User: Which surface of the hydrogenase maturation factor HypA does this 86-residue minibinder cover?

Target sequence: MHEISLMAEVIQLVSEDAKLKGINKIEKIELTVGDLSNVLHDALELAFIYFKEEGLVSENATLHINREKASALCMTCKNIFEPDYRIAFCPECKTPSSRMISGESFMVNSYEGSE

Starting binder sequence: QKVILNTPAKVYDAETMSYEAILNQFKFLFKLYKRLVNDPEKHKKARKFLYELIDDLAAKGEDSEEARRLVKEFRAEAAADEKAEQ

Co-folded model of the target and the binder:
Amino acid sequence: MHEISLMAEVIQLVSEDAKLKGINKIEKIELTVGDLSNVLHDALELAFIYFKEEGLVSENATLHINREKASALCMTCKNIFEPDYRIAFCPECKTPSSRMISGESFMVNSYEGSE
Amino acid sequence: QKVILNTPAKVYDAETMSYEAILNQFKFLFKLYKRLVNDPEKHKKARKFLYELIDDLAAKGEDSEEARRLVKEFRAEAAADEKAEQ
Repeated sequence: MHEISLMAEVIQLVSEDAKLKGINKIEKIELTVGDLSNVLHDALELAFIYFKEEGLVSENATLHINREKASALCMTCKNIFEPDYRIAFCPECKTPSSRMISGESFMVNSYEGSE
Repeated sequence: QKVILNTPAKVYDAETMSYEAILNQFKFLFKLYKRLVNDPEKHKKARKFLYELIDDLAAKGEDSEEARRLVKEFRAEAAADEKAEQ
């Protein structure tokens, strides 16, 4: 489970940017986590709680995770569908000739803070 | 004050975690597990992840006295907690 290390990097990135902008309290972090990113939302939430209790963000800070749905394009029939696996079978053509359009992201979208 | 970043945090491959990194994650999560006694859903989720980390440690093939001690302590605590939940 790598989500503790991942959350530490997120908080470090946010805290360094906040310092440059004169923001001393981090009150919200917004992430986008793709279905195919191999990142568990529950583990990220547990990691956030840990770092909040250690004082790295405001004690009332919240974490918001936007789900990035996986989607794929069938290269045969151009159907756009939600794949079940990283190897995408087109439900209309029954072929594996597809490429991923979305669902692989792990991004820090924004944060909120105060003085 | 909201700040827009829209930046990737990392490109990450879980297979690159060292034994020491996995042990450190076990230590952090076990500390949190002890604090979660009043949140049954998160307490059970943390316990599940701790069992998974034990499997990850075993897969690395290393052996440390610290890891053995911590795993033994956790297994005893987890067993008592599971019995109390029945």

Expert: It covers a strand edge and a neighbouring helical face. The binder's first two strands pair with the target backbone between Phe106 and Gly113. Its first two helices lie over the target's N-terminus, including Met1 and Ile4, and over the stretch from Leu40 to Glu54.

All the structures and binding effects here come from computation, with no experiment behind them. Each variant is compared with the reference, meaning the best design so far, which is initially the starting binder.

User: What does Phe49Ile do in the binder's second helix?

Expert: Phe49Ile is predicted to impair binding. In the reference, the phenylalanine ring rests against target Met1, Leu40, Asp42, Ala43 and Leu46. The variant has no reliably modelled pose, so its contacts are unknown. A plausible reading is that the smaller, branched isoleucine cannot span this largely nonpolar patch. Phe49 stays.

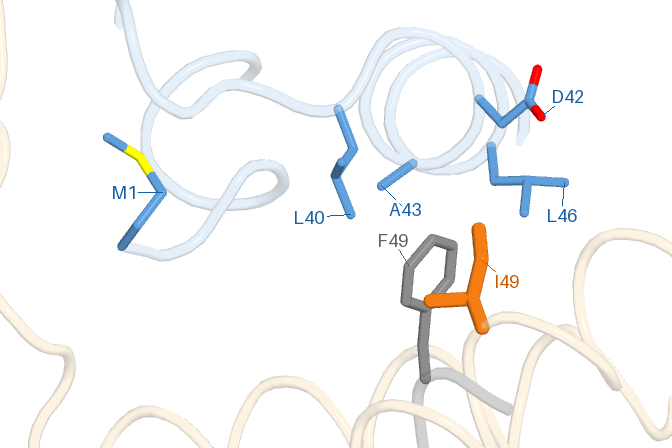
Phe49Ile is shown with the old side chain in gray, the new one in orange, and target Met1, Leu40, Asp42, Ala43 and Leu46 in blue. Dashes in these pictures mark polar contacts in a single prediction; only those that persist from model to model count as bonds in the text.

User: What about Leu5Thr, in the loop between the binder's first two strands?

Expert: Leu5Thr is predicted to be neutral. Leucine touches target Asp17 and Tyr111, and its backbone hydrogen bonds to that of Asn109. Threonine keeps that bond and the Tyr111 contact, loses Asp17, and adds hydrogen bonds to the backbone of Val108 and Asn109. The polar gains may simply offset the lost packing, and the reference keeps leucine.

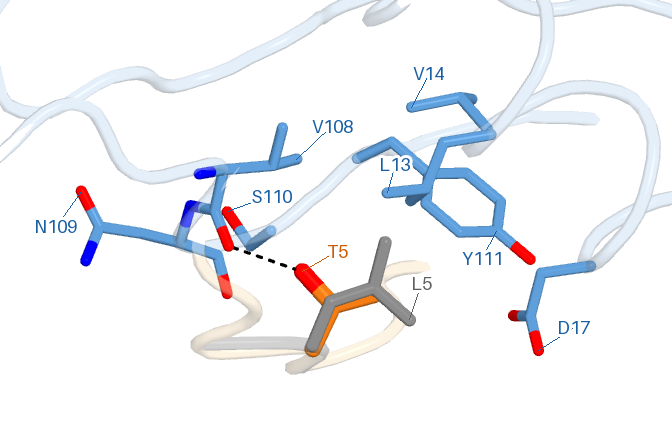
Leu5Thr is shown near target Asp17, Val108, Asn109 and Tyr111.

User: How does Arg35Tyr fare in the binder's first helix?

Expert: The Arg35Tyr variant is predicted to bind worse. Arginine forms salt bridges with target Glu53 and Glu54, while the tyrosine variant cannot be placed on the target with confidence. Tyrosine has no positive charge to offer these acidic residues, which probably accounts for the result. Arginine is retained.

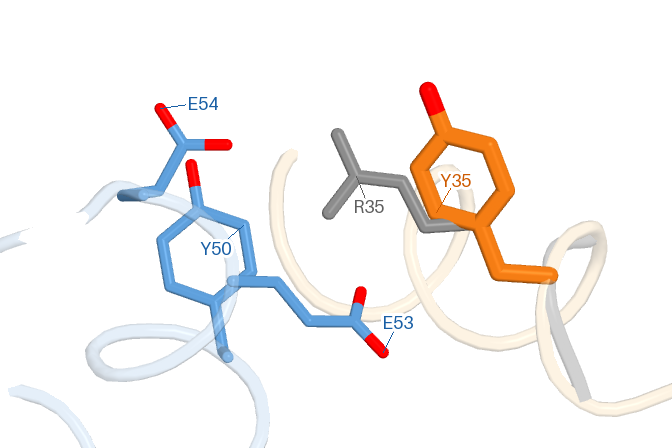
Arg35Tyr is shown beside target Tyr50, Glu53 and Glu54, with the variant laid onto the reference pose.

User: And Leu32Ile, about a turn earlier in that helix?

Expert: Leu32Ile is expected to reduce affinity. Leucine sits against target Leu46 and Tyr50, but no dependable arrangement emerges for isoleucine. Since the two are equal in size and similarly hydrophobic, shape is the likely issue: isoleucine branches closer to the backbone, which changes its reach and suits a helix less well. The reference is unchanged.

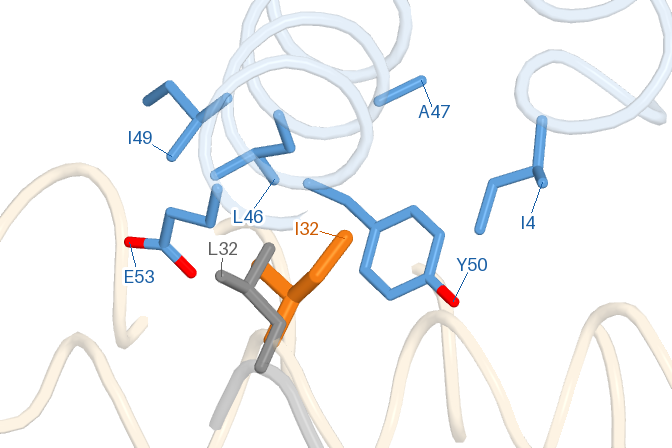
Leu32Ile is shown among target residues including Leu46, Ile49 and Tyr50.

User: What happens with Gln25Val, also in the first helix?

Expert: Gln25Val is predicted to be deleterious. Glutamine lies against target Ile4 and hydrogen bonds to Ser5. How the valine variant sits is uncertain, but its side chain cannot make a hydrogen bond, so the loss of a polar partner for the target is a reasonable explanation. The mutation is not kept.

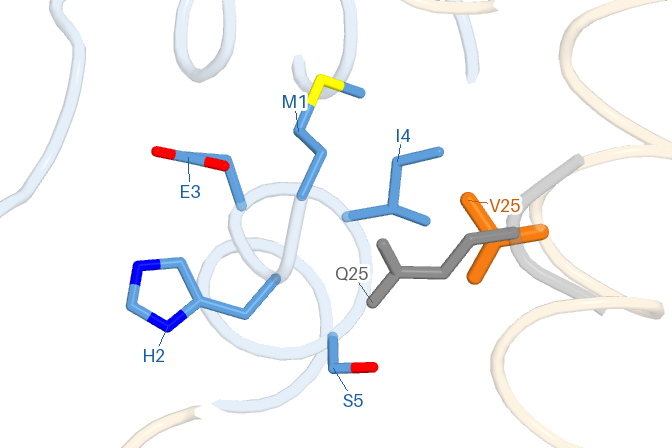
Gln25Val is shown near target Met1 through Ser5, with the variant superimposed on the reference pose.

User: What about Gln25Asn at the same position?

Expert: Gln25Asn is predicted to improve binding. Asparagine preserves the contact with target Ile4 and hydrogen bonds to the backbone of Met1 in place of the bond to Ser5. Nearby, binder Phe28 gains contacts with target Ala47 and Phe51. The same amide on a side chain one carbon shorter may let the helix settle more comfortably against the target's N-terminus. This variant becomes the reference.

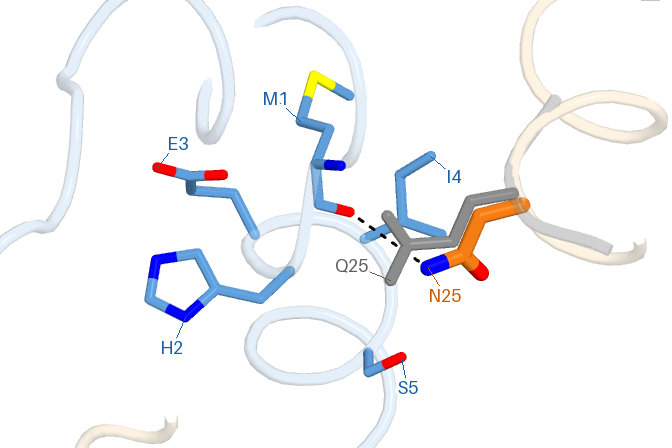
Gln25Asn is shown with target Met1, His2, Glu3, Ile4 and Ser5.

User: What does Met17Ala do in the binder loop ahead of that helix?

Expert: Met17Ala is predicted to impair binding. Methionine reaches target His2, whereas alanine makes no lasting contact with the target. Binder Phe28 also loses target Ala47 and Phe51, and binder Lys42 loses target Leu46. This suggests that the long side chain both covers the histidine and helps seat the helices. Met17 stays.

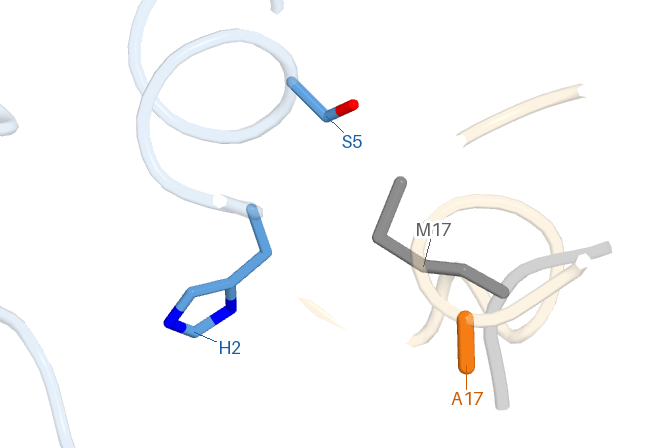
Met17Ala is shown next to target His2 and Ser5.

User: How does Leu53Trp fare in the binder's second helix?

Expert: The Leu53Trp variant is predicted to bind far worse. Leucine makes a nonpolar contact with target Met1, and with tryptophan the modelling yields no trustworthy complex. Binder Leu29 and Phe49 also gather around that methionine, so there may be too little room for a bulky indole ring. Leucine is retained.

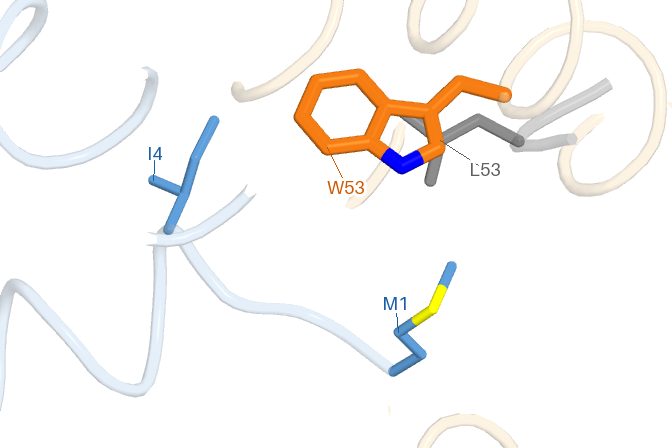
Leu53Trp is shown beside target Met1 and Ile4.

User: And Phe28Ile, in the binder's first helix?

Expert: Phe28Ile is expected to enhance affinity greatly. Phenylalanine contacts target Ile4, Ala47, Tyr50 and Phe51, while isoleucine keeps only Ile4 and Tyr50. Elsewhere, binder Asn25 gains a hydrogen bond to target Ser5, and binder Leu5 loses its contact with target Asp17.

Touching more residues need not mean fitting better. A smaller hydrophobic side chain may ease the helix into a position that suits Asn25, although the contacts do not fully explain so large a gain. The reference now carries both Gln25Asn and Phe28Ile.

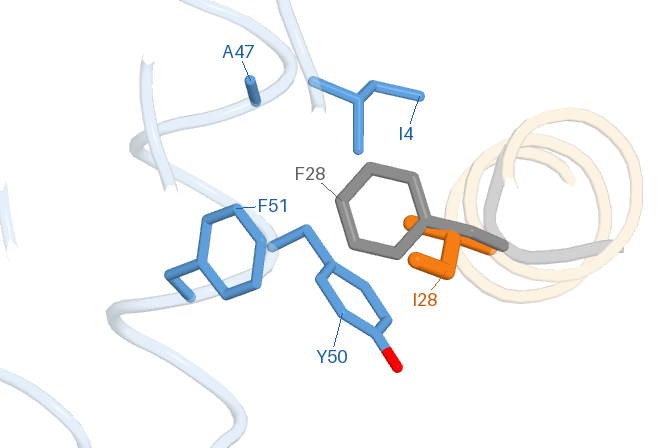
Phe28Ile is shown with target Ile4, Ala47, Tyr50 and Phe51.

User: What happens with Leu32Ala, a turn further along?

Expert: Leu32Ala is predicted to be strongly deleterious. Where leucine rests on target Leu46 and Tyr50, alanine only grazes Tyr50. Binder Leu29 picks up target Leu46, binder Lys31 picks up Tyr50, and binder Leu5 regains Asp17, but these do not compensate. Taken with Leu32Ile, the result suggests that this site needs both the bulk and the shape of leucine, which stays.

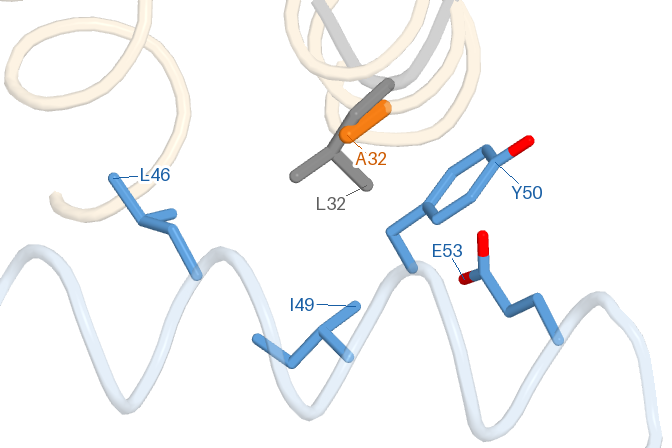
Leu32Ala is shown near target Leu46, Ile49, Tyr50 and Glu53.

User: What about Ala9Tyr, in the binder's second strand?

Expert: Ala9Tyr is predicted to leave binding about the same. Both residues touch target Phe106 and pair with its backbone, and tyrosine also reaches Glu9. Binder Asn6 and Val11 gain contacts with target Met107 and Leu6, respectively, but binder Tyr12 loses its hydrogen bond and packing with Glu9. The new ring seems to trade one set of interactions for another, so alanine remains.

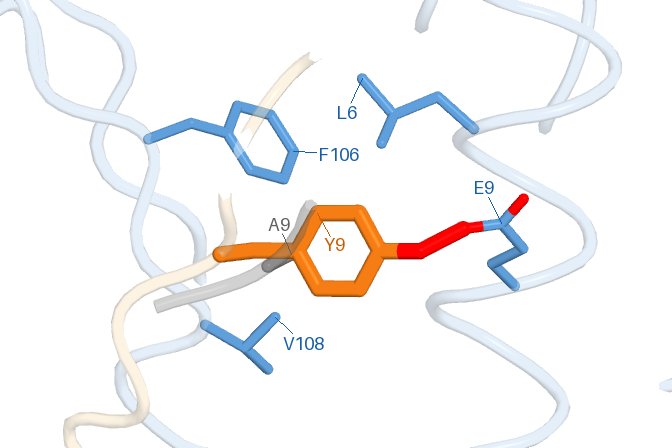
Ala9Tyr is shown with target Leu6, Glu9, Phe106 and Val108.

User: What does Leu5Met do in the loop between the strands?

Expert: Leu5Met is predicted to be neutral. In the current reference, leucine touches target Tyr111 and pairs with the backbone of Asn109. Methionine does both and extends to Val14, Asp17 and Val108. Meanwhile, binder Thr7 loses target Leu13, and binder Tyr12 loses target Glu9. Leucine, threonine and methionine all preserve the backbone bond and the Tyr111 contact, which may explain the tolerance here. Leu5 is kept.

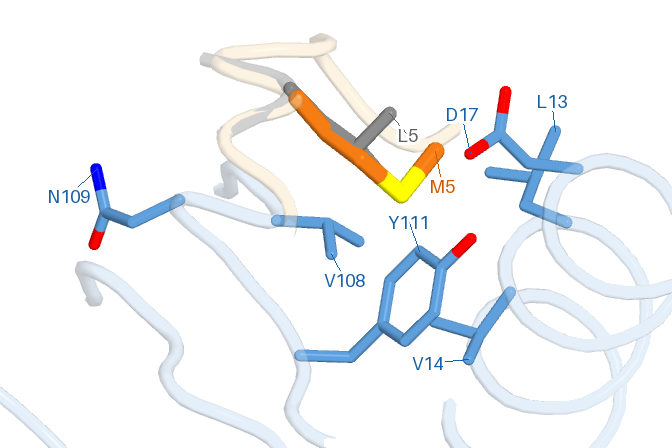
Leu5Met is shown among target residues including Val14, Asp17, Val108 and Tyr111.

User: How does Asn25Trp fare in the first helix?

Expert: Asn25Trp is expected to reduce affinity sharply. Asparagine now hydrogen bonds to target Ser5 and the Met1 backbone while lying against Ile4. The tryptophan variant has no credible placement. Its large ring probably neither fits the space nor reproduces those bonds. Together with the glutamine and valine results, this points to a preference for a compact polar side chain, and Asn25 stays.

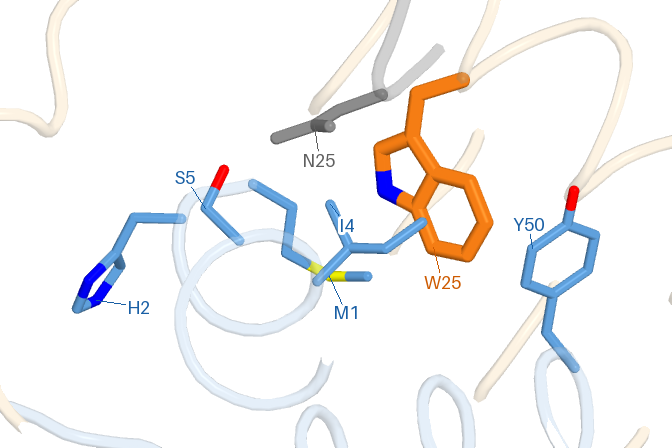
Asn25Trp is shown with target Met1, His2, Ile4, Ser5 and Tyr50.

User: And Lys10Ser, in the binder's second strand?

Expert: The Lys10Ser variant is predicted to bind about as well as the reference. Lysine only brushes target Leu6 and Glu9, and serine has similarly faint contact with those residues and Phe106. The lysine forms no salt bridge with Glu9 in the model, so removing its charge presumably costs little. The mutation is not carried forward.

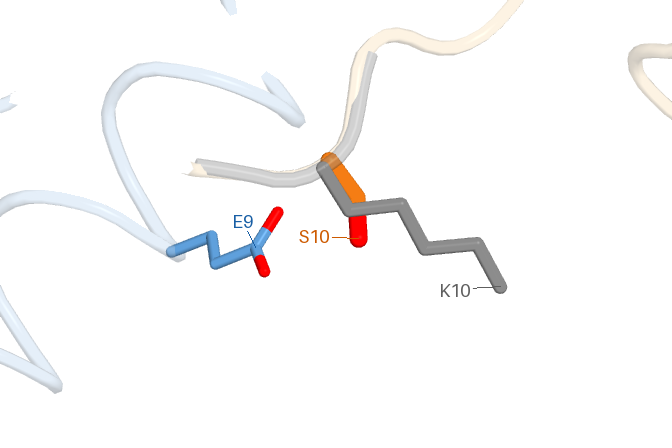
Lys10Ser is shown near target Glu9.

User: What happens with Val3Ala, in the binder's first strand?

Expert: Val3Ala is expected to leave affinity essentially unchanged. Valine contacts target Lys21 and Tyr111 and hydrogen bonds to the latter, backbone to backbone. Alanine gives up Lys21 but keeps both interactions with Tyr111. Binder Leu5 regains target Asp17, while binder Thr7 loses target Leu13. Strand pairing appears to matter more here than side-chain size. The reference keeps valine.

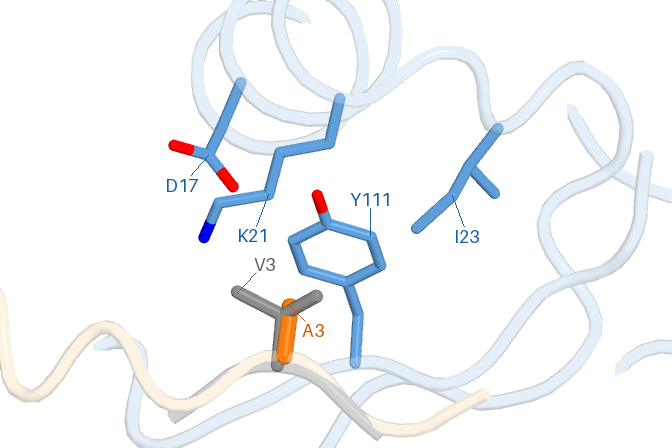
Val3Ala is shown beside target Asp17, Lys21, Ile23 and Tyr111.

User: What about Ala9Gly, in the second strand?

Expert: Ala9Gly is predicted to be neutral. Removing the methyl group ends the packing against target Phe106, and binder Thr7 loses target Leu13, but the backbone hydrogen bond to Phe106 persists. With glycine, alanine and tyrosine all faring alike, this position probably contributes mainly through its backbone. Alanine stays.

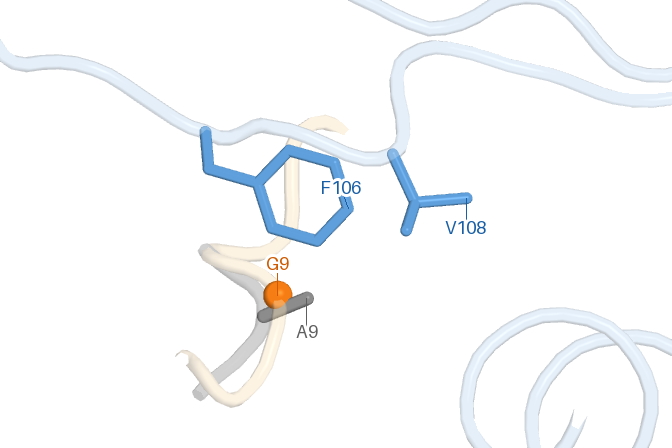
Ala9Gly is shown with target Phe106 and Val108.

User: What does Ala80Glu do in the binder's third helix?

Expert: Ala80Glu is predicted to have no appreciable effect on binding. Neither alanine nor glutamate makes a persistent contact with the target, so the added charge is presumably too far from the interface to matter. The reference is unchanged.

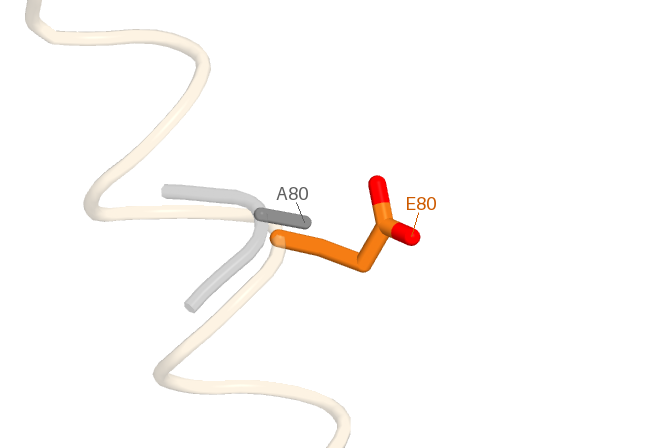
Ala80Glu is shown with no target residue close enough to be drawn.

User: How does Ile28Met fare in the first helix?

Expert: The Ile28Met variant is predicted to bind about equally well. Isoleucine touches target Ile4 and Tyr50, and methionine retains only Tyr50. Binder Lys31 gains a contact with Tyr50 and a salt bridge to target Glu54, while binder Tyr12 loses its interactions with target Glu9. These changes may balance out, and either nonaromatic side chain seems to suit the site better than phenylalanine. Ile28 is retained.

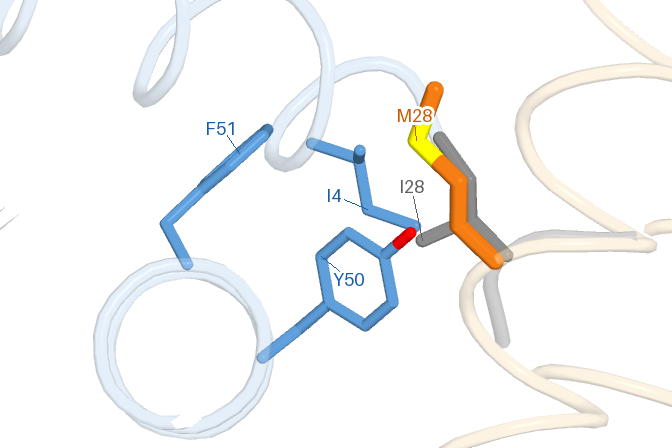
Ile28Met is shown near target Ile4, Tyr50 and Phe51.

User: Which design ranks best overall?

Expert: The design carrying Gln25Asn and Phe28Ile ranks best. It is predicted to bind far better than the starting binder, and its interface is modelled with confidence.

Final binder sequence: QKVILNTPAKVYDAETMSYEAILNNFKILFKLYKRLVNDPEKHKKARKFLYELIDDLAAKGEDSEEARRLVKEFRAEAAADEKAEQ

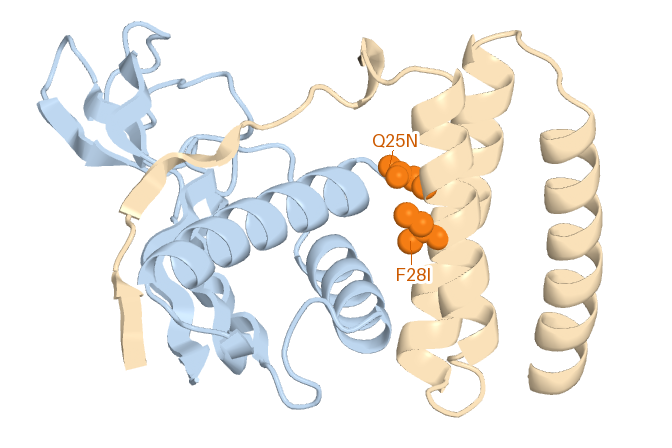
The whole final complex is shown with the target in pale blue, the binder in pale orange, and the side chains from Gln25Asn and Phe28Ile as orange spheres.

User: What does this target want from a binder?

Expert: The predictions favor closely fitted helices over the target's N-terminus and its Leu46 and Tyr50 patch. At binder position 25 they favor a short amide, asparagine, that can hydrogen bond to target Met1 and Ser5. Position 28 does best with a medium, nonaromatic hydrophobic residue, isoleucine or methionine, against Tyr50. Around these, they favor keeping binder Leu32 on target Leu46 and Tyr50, binder Phe49 and Leu53 around target Met1, binder Met17 on target His2, and the positive charge of binder Arg35 beside target Glu53 and Glu54.

Along the target strand from Phe106 to Gly113, backbone pairing appears to matter more than side-chain identity. Binder positions 3, 5, 9 and 10 tolerate the mutations tried, with no predicted gain.

The predictions argue against tryptophan at binder position 25 or 53, valine at 25, phenylalanine at 28, isoleucine at 32 or 49, trimming 17 or 32 to alanine, and replacing the charge at 35 with tyrosine.